Mutating a nanobody against a PqqD family protein

The starting design is a 116-residue nanobody that sits against a mostly helical face of its target, a PqqD family protein from Bacteroidales. All structures and binding outcomes described here come from computation, and none has been measured.

The target sequence, which may be one domain of the protein: MRIRKGFVLRKICGEWVIEGEGLEQIDFNKLVILNTSAAYLWEQVEEKEFSVEQLADLLIKRYGIARELAVRDAASLCEQWVKVGLVE

The starting nanobody: QVQLVESGGGLVRTGGSLRLSCAASGSSFTIYIAKWYRQAPGLQREWIATIYFNGETEYASSVEGRFTGSRENEETVYLYLNNLEPEDTAVYYCEVERLSDGRSYWGQGTQVTVSS

Modelled complex:
Amino acid sequence: MRIRKGFVLRKICGEWVIEGEGLEQIDFNKLVILNTSAAYLWEQVEEKEFSVEQLADLLIKRYGIARELAVRDAASLCEQWVKVGLVE
Amino acid sequence: QVQLVESGGGLVRTGGSLRLSCAASGSSFTIYIAKWYRQAPGLQREWIATIYFNGETEYASSVEGRFTGSRENEETVYLYLNNLEPEDTAVYYCEVERLSDGRSYWGQGTQVTVSS
């Protein structure tokens, strides 16, 4: 899977915000706010093909959590990103 | 629903110590990053400590050497407040990050009052 072109992560007033440069499907005045951990993952996979397993590996390396937990949380985050149209 | 609860505040004399706790309620909540803040009356909220899942910690210069953060488990973190001064009087807040939804959560705050 891959982050759709036209999405940019920015830090605005202390918050990590995804802004769309895209057209009709992206911006009905809706900002996506990411916590620090989710923003870290976004930065690591921006402009790349990635998998849930790769996100889980990044979480394990960064936070030292168990693989089962990392895979569960990464899969859930990916599901959210697909639902809001950030990932294809 | 997820709830986050701070506790352990109270009234203490100058030079005293307290242990604050920040606990997530609800199954499957894993704290990846916990941040402690405080807010004294009439002042802006101040970041004071960050605790990472791997046990790494960072502190504001105003509290470094006196305050110690630690992780108890996946759902609970502590902040040990030592050598407290009247200037430490504030409401202390915990903010935690949940990765599975990409969101941050705040507790209600716990009052710390340091008397002379």
């Amino acid at each position: 899977m891959r982050i759709r072109k036209g999405f940019v992560l920015r830090k605005i007033c202390g918050e990590w915000v995804i802004e769309g440069e895209g057209l009709e499907q992206i911006d009905f005045n809706k900002l996506v706010i990411l916590n620090t951990s989710a923003a870290y993952l976004w930065e690591q996979v921006e402009e790349k093909e990635f998998s849930v397993e790769q996100l889980a590996d990044l979480l394990i390396k960064r936070y030292g959590i168990a693989r089962e937990l990392a895979v569960r949380d990464a899969a859930s985050l990916c599901e959210q990103w697909v639902k809001v149209g950030l990932v294809e | 629903q997820v709830q986050l609860v701070e506790s352990g505040g109270g009234l203490v004399r100058t030079g005293g110590s307290l242990r604050l706790s920040c606990a997530a309620s609800g199954s499957s909540f894993t704290i990846y990053i916990a941040k402690w803040y405080r807010q004294a009356p009439g002042l802006q909220r101040e970041w004071i400590a960050t605790i990472y899942f791997n046990g790494e910690t960072e502190y504001a210069s105003s509290v470094e050497g006196r305050f110690t953060g630690s992780r108890e488990n996946e759902e609970t973190v502590y902040l040990y407040l030592n050598n407290l001064e009247p200037e430490d009087t504030a409401v202390y807040y915990c903010e935690v990050e949940r990765l599975s939804d990409g969101r941050s959560y705040w507790g209600q705050g716990t009052q710390v009052t340091v008397s002379s």

Residues are numbered sequentially along each chain, not by an antibody scheme. The binder's Tyr32, in CDR1, and Leu99, in CDR3, share a largely hydrophobic patch around the target's Leu59, while Phe53 of CDR2 covers the target's Tyr63, Gly64 and Ile65. Other CDR3 residues hydrogen bond to the target's Asn35, Thr36, Ser37 and Ser76. Every mutation is in the binder, and each variant is built from and compared with the baseline, the best design so far.

Is a colleague right to think that Thr30 to Ile with Leu99 to Ile weakens binding? No, predicted binding is comparable, and the baseline stays. Ile30 touches the target's Leu69, as threonine does. Ile99 keeps the target's Ser37, Leu59 and Asp73 but loses Ala38, Leu41 and Leu77, and the binder's Ile33 loses the target's Thr36. A similarly sized aliphatic residue seems tolerable at position 99, at least in this pairing.

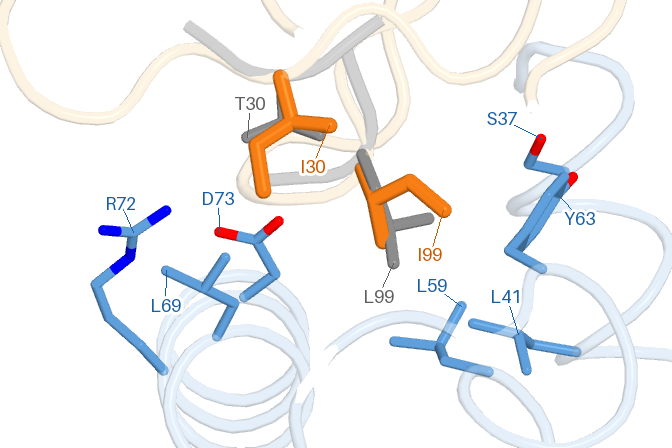
Leu99 to Ile and Thr30 to Ile near target Ser37, Leu59, Leu69 and Asp73, with old side chains gray, new ones orange and target residues blue. Here and below, any dashes link polar atoms that lie close in one sampled model; only those that persist from model to model count as bonds in the text.

Do Tyr32 to Val and Gly102 to Ile make the binder stickier? No, it is predicted to be far less sticky, and no reliable pose emerges. In the baseline, Tyr32 lies against the target's Leu59, Tyr63, Ile65 and Asp73 and hydrogen bonds to that aspartate, while Gly102 pairs backbones with the target's Asn35. Valine lacks the ring and hydroxyl, and isoleucine may crowd the backbone pairing, so either could be responsible.

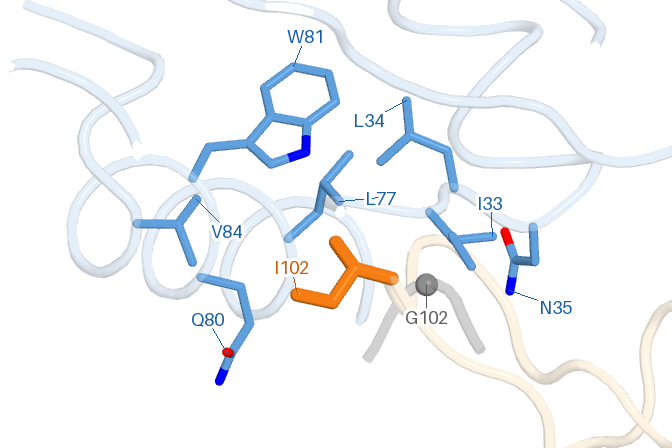
Gly102 to Ile near target Leu34, Asn35, Leu77 and Trp81.

Would Ser28 to Gln disrupt binding? No, it enhances predicted binding, and this variant becomes the baseline. Serine only grazes the target's Arg72, whereas glutamine rests against it. The longer polar side chain probably spans a gap at the edge of the interface while remaining comfortable beside a charge.

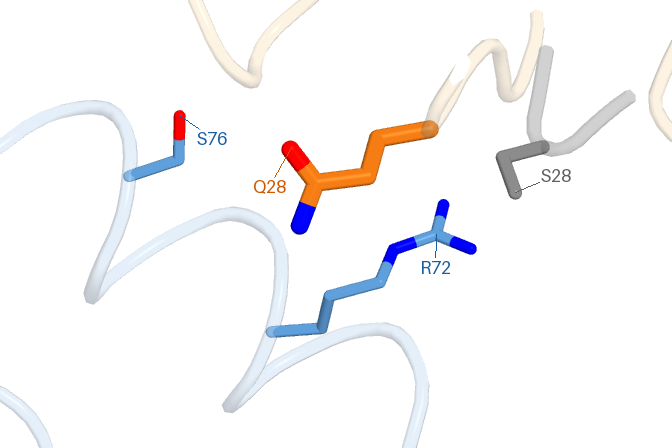
Ser28 to Gln near target Arg72 and Ser76.

Is the Tyr32 to Asn variant predicted to be the better binder? No, it is predicted to be far worse and cannot be placed with confidence. Asparagine can form hydrogen bonds, but it probably cannot both cover the target's Leu59, Tyr63 and Ile65 and reach Asp73 as tyrosine does. Here the loss traces to position 32 alone.

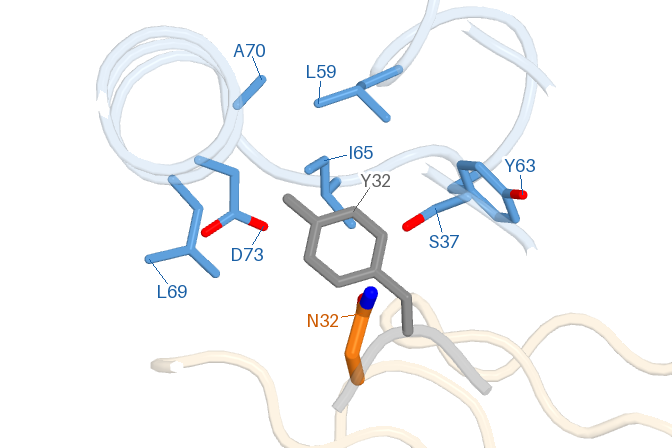
Tyr32 to Asn near target Leu59, Tyr63, Ile65 and Asp73.

Is it true that the Leu99 to Tyr variant binds more poorly than the baseline? Yes, according to the prediction. Leucine nestles among the target's Ser37, Ala38, Leu41, Leu59, Asp73 and Leu77. With tyrosine the binder adopts a different pose, in which the new residue meets the target's Tyr63, Ile65 and Leu69 and hydrogen bonds to Asp73. The ring seems too large for leucine's pocket, and the new contacts apparently do not compensate.

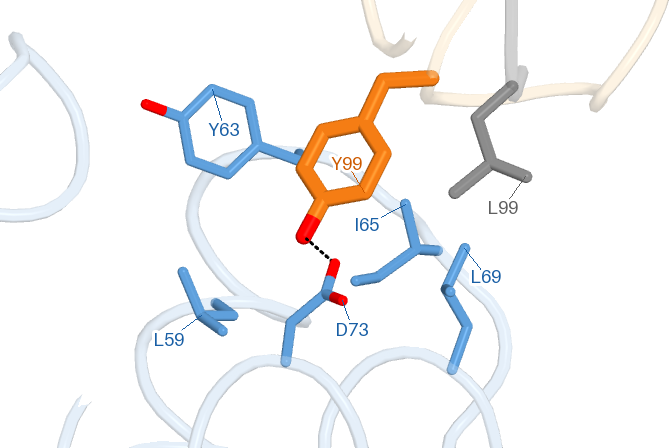
Leu99 to Tyr near target Tyr63, Ile65, Leu69 and Asp73, with the old binder laid onto the new pose.

Does Thr30 to Asn make the binder stickier? No, it is modelled as less sticky. In the current baseline Thr30 hydrogen bonds to the target's Arg72, whereas asparagine bonds to Asp73 instead. The trade may be poor because that aspartate already has a partner in the binder's Tyr32.

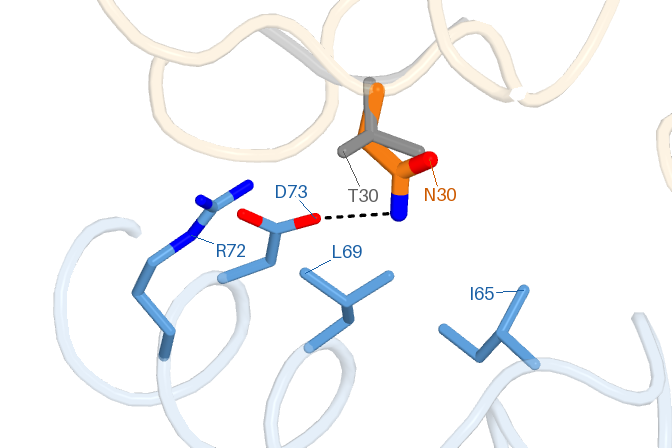
Thr30 to Asn near target Leu69, Arg72 and Asp73.

Would Ile33 to Leu with Asp101 to Gln disrupt binding? Yes, predicted binding is severely disrupted, leaving no dependable pose. In the baseline, the binder's Ile33 contacts the target's Thr36 and Tyr63, while Asp101 only brushes the target's Leu77 and Gln80. These contacts do not explain so large a loss, and neither mutation can be singled out.

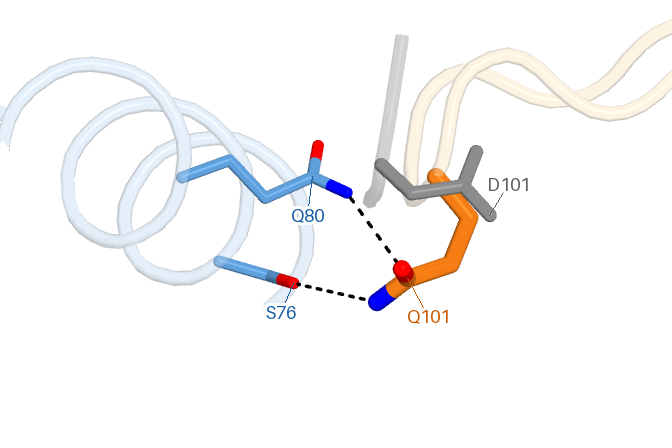
Asp101 to Gln near target Ser76 and Gln80.

Is Ser100 to Tyr expected to give a better binder? No, the prediction is far worse, with no trustworthy pose. Ser100 sits against the target's Asp73, and its backbone hydrogen bonds to Ser76 and to the backbone of Leu77. A loop lying this close to a helix probably has no room for an aromatic ring.

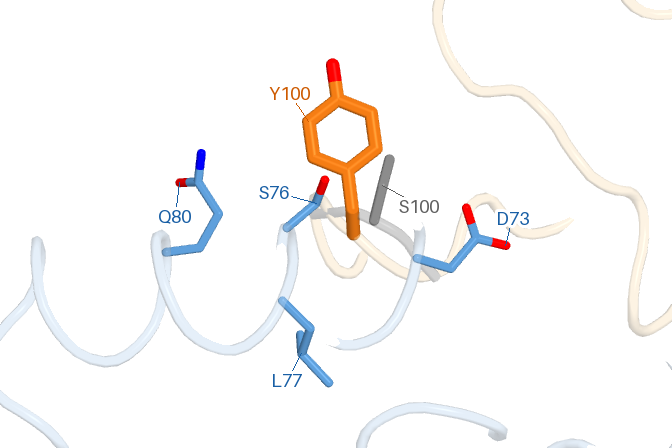
Ser100 to Tyr near target Asp73, Ser76, Leu77 and Gln80.

A colleague expects Ser100 to Thr to weaken binding; is that so? Yes, predicted binding is far weaker. Threonine touches the target's Asp73 and Ser76, but the backbone hydrogen bonds to Ser76 and Leu77 are gone. Even one added methyl group, branching next to the backbone, may hold the loop out of bonding position.

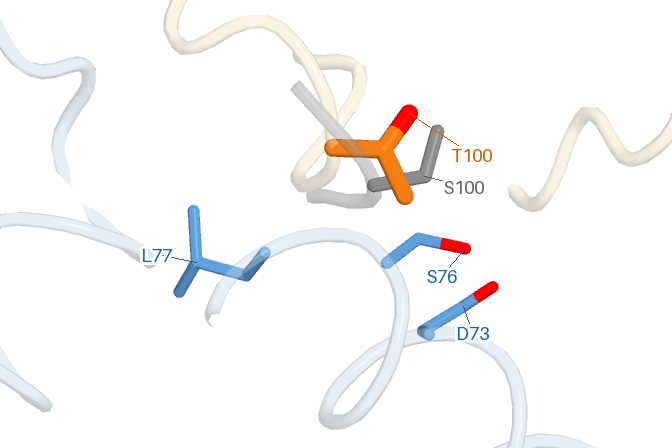
Ser100 to Thr near target Asp73, Ser76 and Leu77.

Does Ser104 to Asn make the binder stickier? No, it is computed to be about equally sticky, and serine stays. Both residues make only glancing contact with the target's Asn35, so exchanging these small polar side chains probably changes little at the interface.

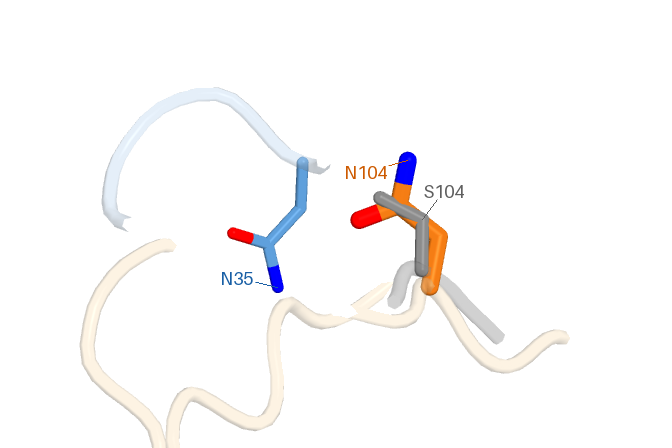
Ser104 to Asn near target Asn35.

Would Ser100 to Val disrupt binding? Yes, predicted binding falls sharply. Like threonine, valine contacts the target's Asp73 and Ser76 but gives up the backbone hydrogen bonds to Ser76 and Leu77. The two residues share a branched shape and differ in polarity, which points to shape as the problem.

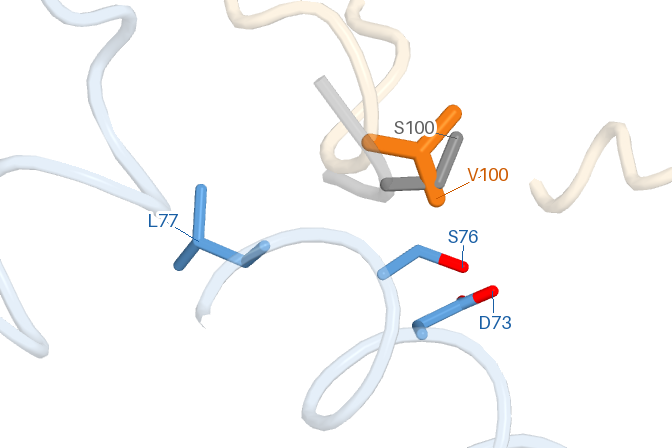
Ser100 to Val near target Asp73, Ser76 and Leu77.

Is the variant with Tyr32 to Ser and Ser100 to Asn predicted to bind better? No, it is predicted to bind far worse, and its placement is uncertain. Ser32 lacks the ring that covers the target's Leu59, Tyr63 and Ile65, and Asn100 adds bulk beside the target's Asp73 and Ser76. Both positions are sensitive when mutated alone, so both may contribute.

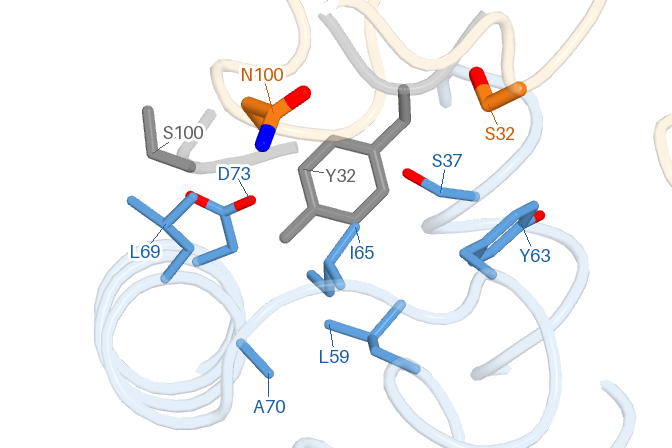
Tyr32 to Ser and Ser100 to Asn near target Leu59, Tyr63, Ile65 and Asp73.

Is it true that Leu99 to Trp gives a poorer binder than the baseline? Yes, a far poorer one is predicted, without a credible pose. Tryptophan is hydrophobic but probably too big for the space among the target's Ala38, Leu41, Leu59 and Leu77. A size limit would also fit the results for isoleucine and tyrosine.

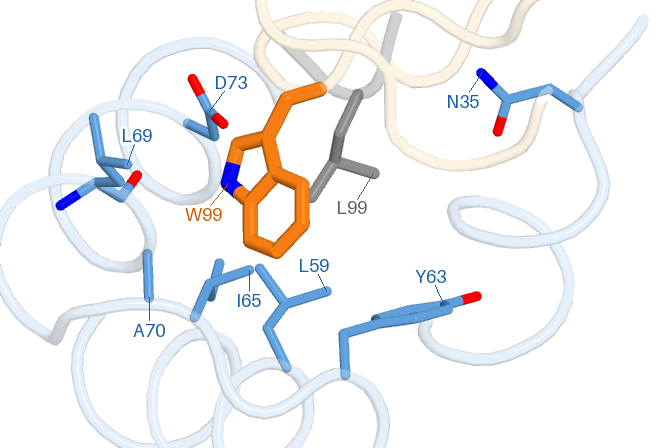
Leu99 to Trp near target Leu59, Tyr63 and Asp73, with the variant laid onto the earlier design's pose.

Does Glu97 to Asp make the binder stickier? Yes, it is predicted to be stickier, and Asp97 joins Gln28 in the baseline. Both acids touch the target's Asn35 and hydrogen bond to the backbone of Thr36 and Ser37 and to the Ser37 side chain. Aspartate loses the packing and side-chain hydrogen bond with Thr36, so the contacts alone do not explain the gain. Exposed backbone amides at the start of a helix welcome a carboxylate, and the shorter side chain may present it with less flexibility to lose.

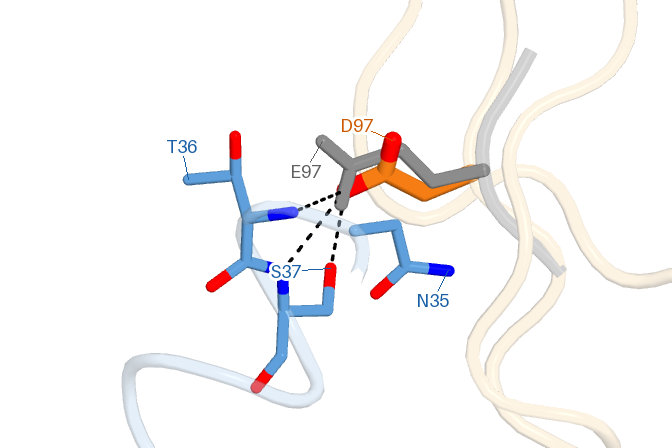
Glu97 to Asp near target Asn35, Thr36 and Ser37.

Would Ile33 to Leu with Phe53 to Leu disrupt binding? No, predicted binding looks undisturbed, though neither mutation is kept. The binder's Leu33 retains the target's Thr36 but loses Tyr63, and Leu53 retains the target's Tyr63 and Ile65 but loses Gly64. The binder's Asn54 also loses a backbone hydrogen bond to Tyr63, while Asp97 gains packing against the target's Ser37. Tolerance of Leu33 here casts suspicion on Asp101 to Gln in the earlier pair, without proving its role.

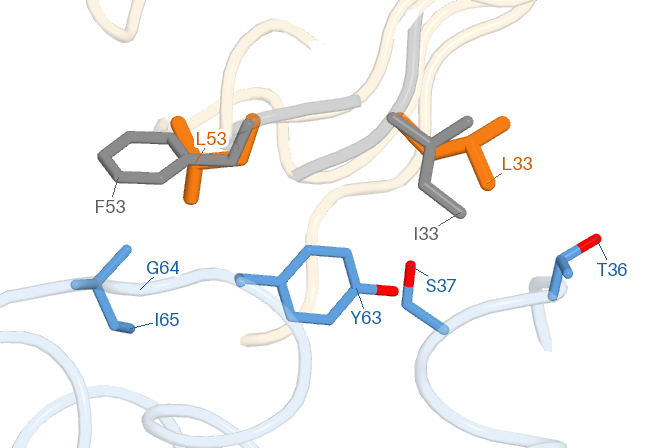
Phe53 to Leu and Ile33 to Leu near target Thr36, Tyr63, Gly64 and Ile65.

Is the Gly102 to Leu variant predicted to be the better binder? No, it is predicted to be far worse, and no convincing pose is found. Glycine pairs its backbone with that of the target's Asn35, an approach that may depend on its tiny size or unusual backbone freedom. Leucine offers neither, nor does the isoleucine tried earlier.

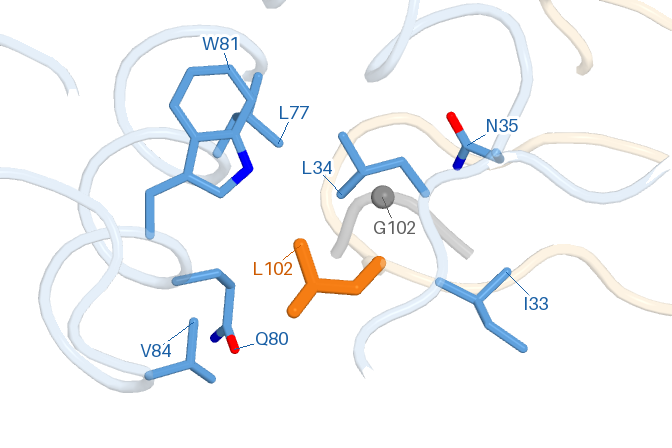
Gly102 to Leu near target Leu34, Asn35, Leu77 and Trp81.

Is a colleague right that Asp97 to Tyr with Ser100 to Met weakens binding? Yes, computed binding is far weaker and the pose unresolved. Tyrosine removes the carboxylate that bonds to the target's Thr36 and Ser37, while methionine adds bulk where the binder's backbone bonds to the target's Ser76. Either could account for the loss.

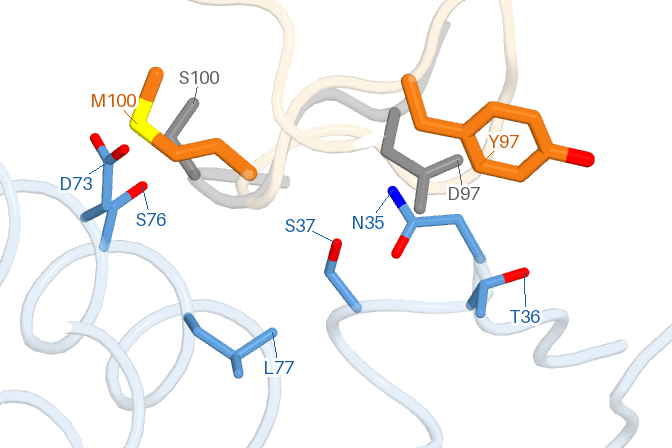
Ser100 to Met and Asp97 to Tyr near target Thr36, Ser37, Asp73 and Ser76.

Do Phe53 to Tyr and Arg103 to Ile make the binder stickier? Yes, it is predicted to be stickier, and both enter the baseline. Tyr53 covers the target's Tyr63, Gly64 and Ile65 just as phenylalanine does. Ile103 keeps the backbone hydrogen bond to the target's Asn35 while removing a positive charge near the target's Lys30, and the binder's Gly102 gains a further hydrogen bond to Asn35. Relief of repulsion is a plausible reason, but the two mutations are not tested separately.

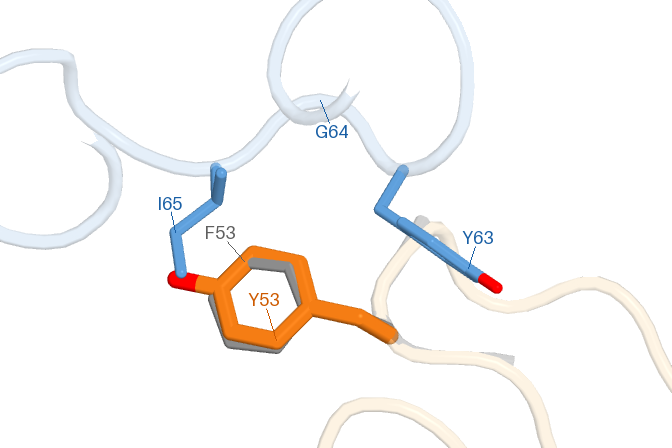
Phe53 to Tyr near target Tyr63, Gly64 and Ile65.

Would Ser100 to Ala disrupt binding? Yes, predicted binding is weaker, so serine stays. Alanine preserves the backbone hydrogen bonds to the target's Ser76 and Leu77, which may be why it costs less than larger replacements. However, the binder's Gly102 loses its added bond to the target's Asn35, suggesting that the serine hydroxyl helps shape the loop.

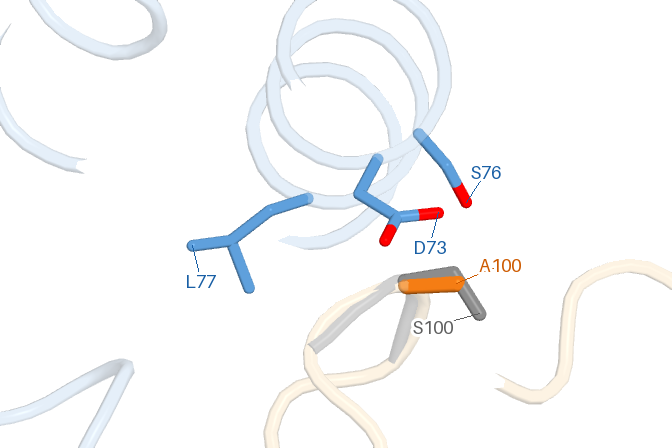
Ser100 to Ala near target Asp73, Ser76 and Leu77.

The best design overall carries Ser28 to Gln, Phe53 to Tyr, Glu97 to Asp and Arg103 to Ile. It is predicted to bind far better than the starting design, with moderate confidence in the modelled interface.

Its sequence: QVQLVESGGGLVRTGGSLRLSCAASGSQFTIYIAKWYRQAPGLQREWIATIYYNGETEYASSVEGRFTGSRENEETVYLYLNNLEPEDTAVYYCEVDRLSDGISYWGQGTQVTVSS

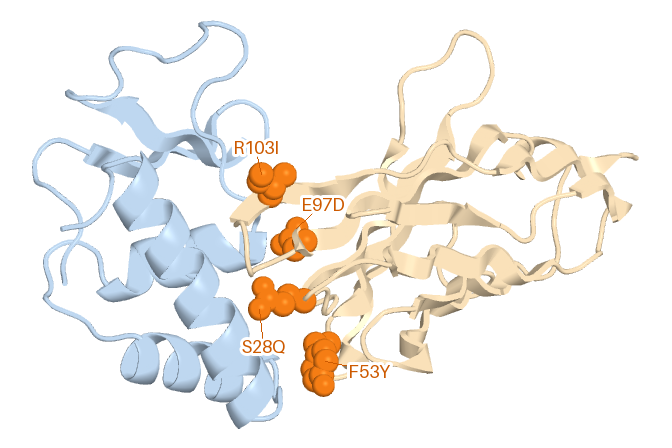
The final complex, with the target pale blue, the binder pale orange and side chains that differ from the start as orange spheres.

Against this target, the predictions favor a core built on the binder's Tyr32, which combines hydrophobic packing with a hydrogen bond to the target's Asp73, and a leucine-sized aliphatic residue at position 99. They favor a short acid at 97, facing the target's Thr36 and Ser37, along with serine at 100 and glycine at 102, where the CDR3 backbone itself bonds to the target.

Around that core, they favor glutamine at 28 and threonine at 30 beside the target's Arg72, and hydrophobic side chains at the binder's 33 and 53, with Tyr53 and an uncharged Ile103 doing best as a pair. They argue against shrinking Tyr32, putting an aromatic ring at 99, or adding bulk at 100 or 102.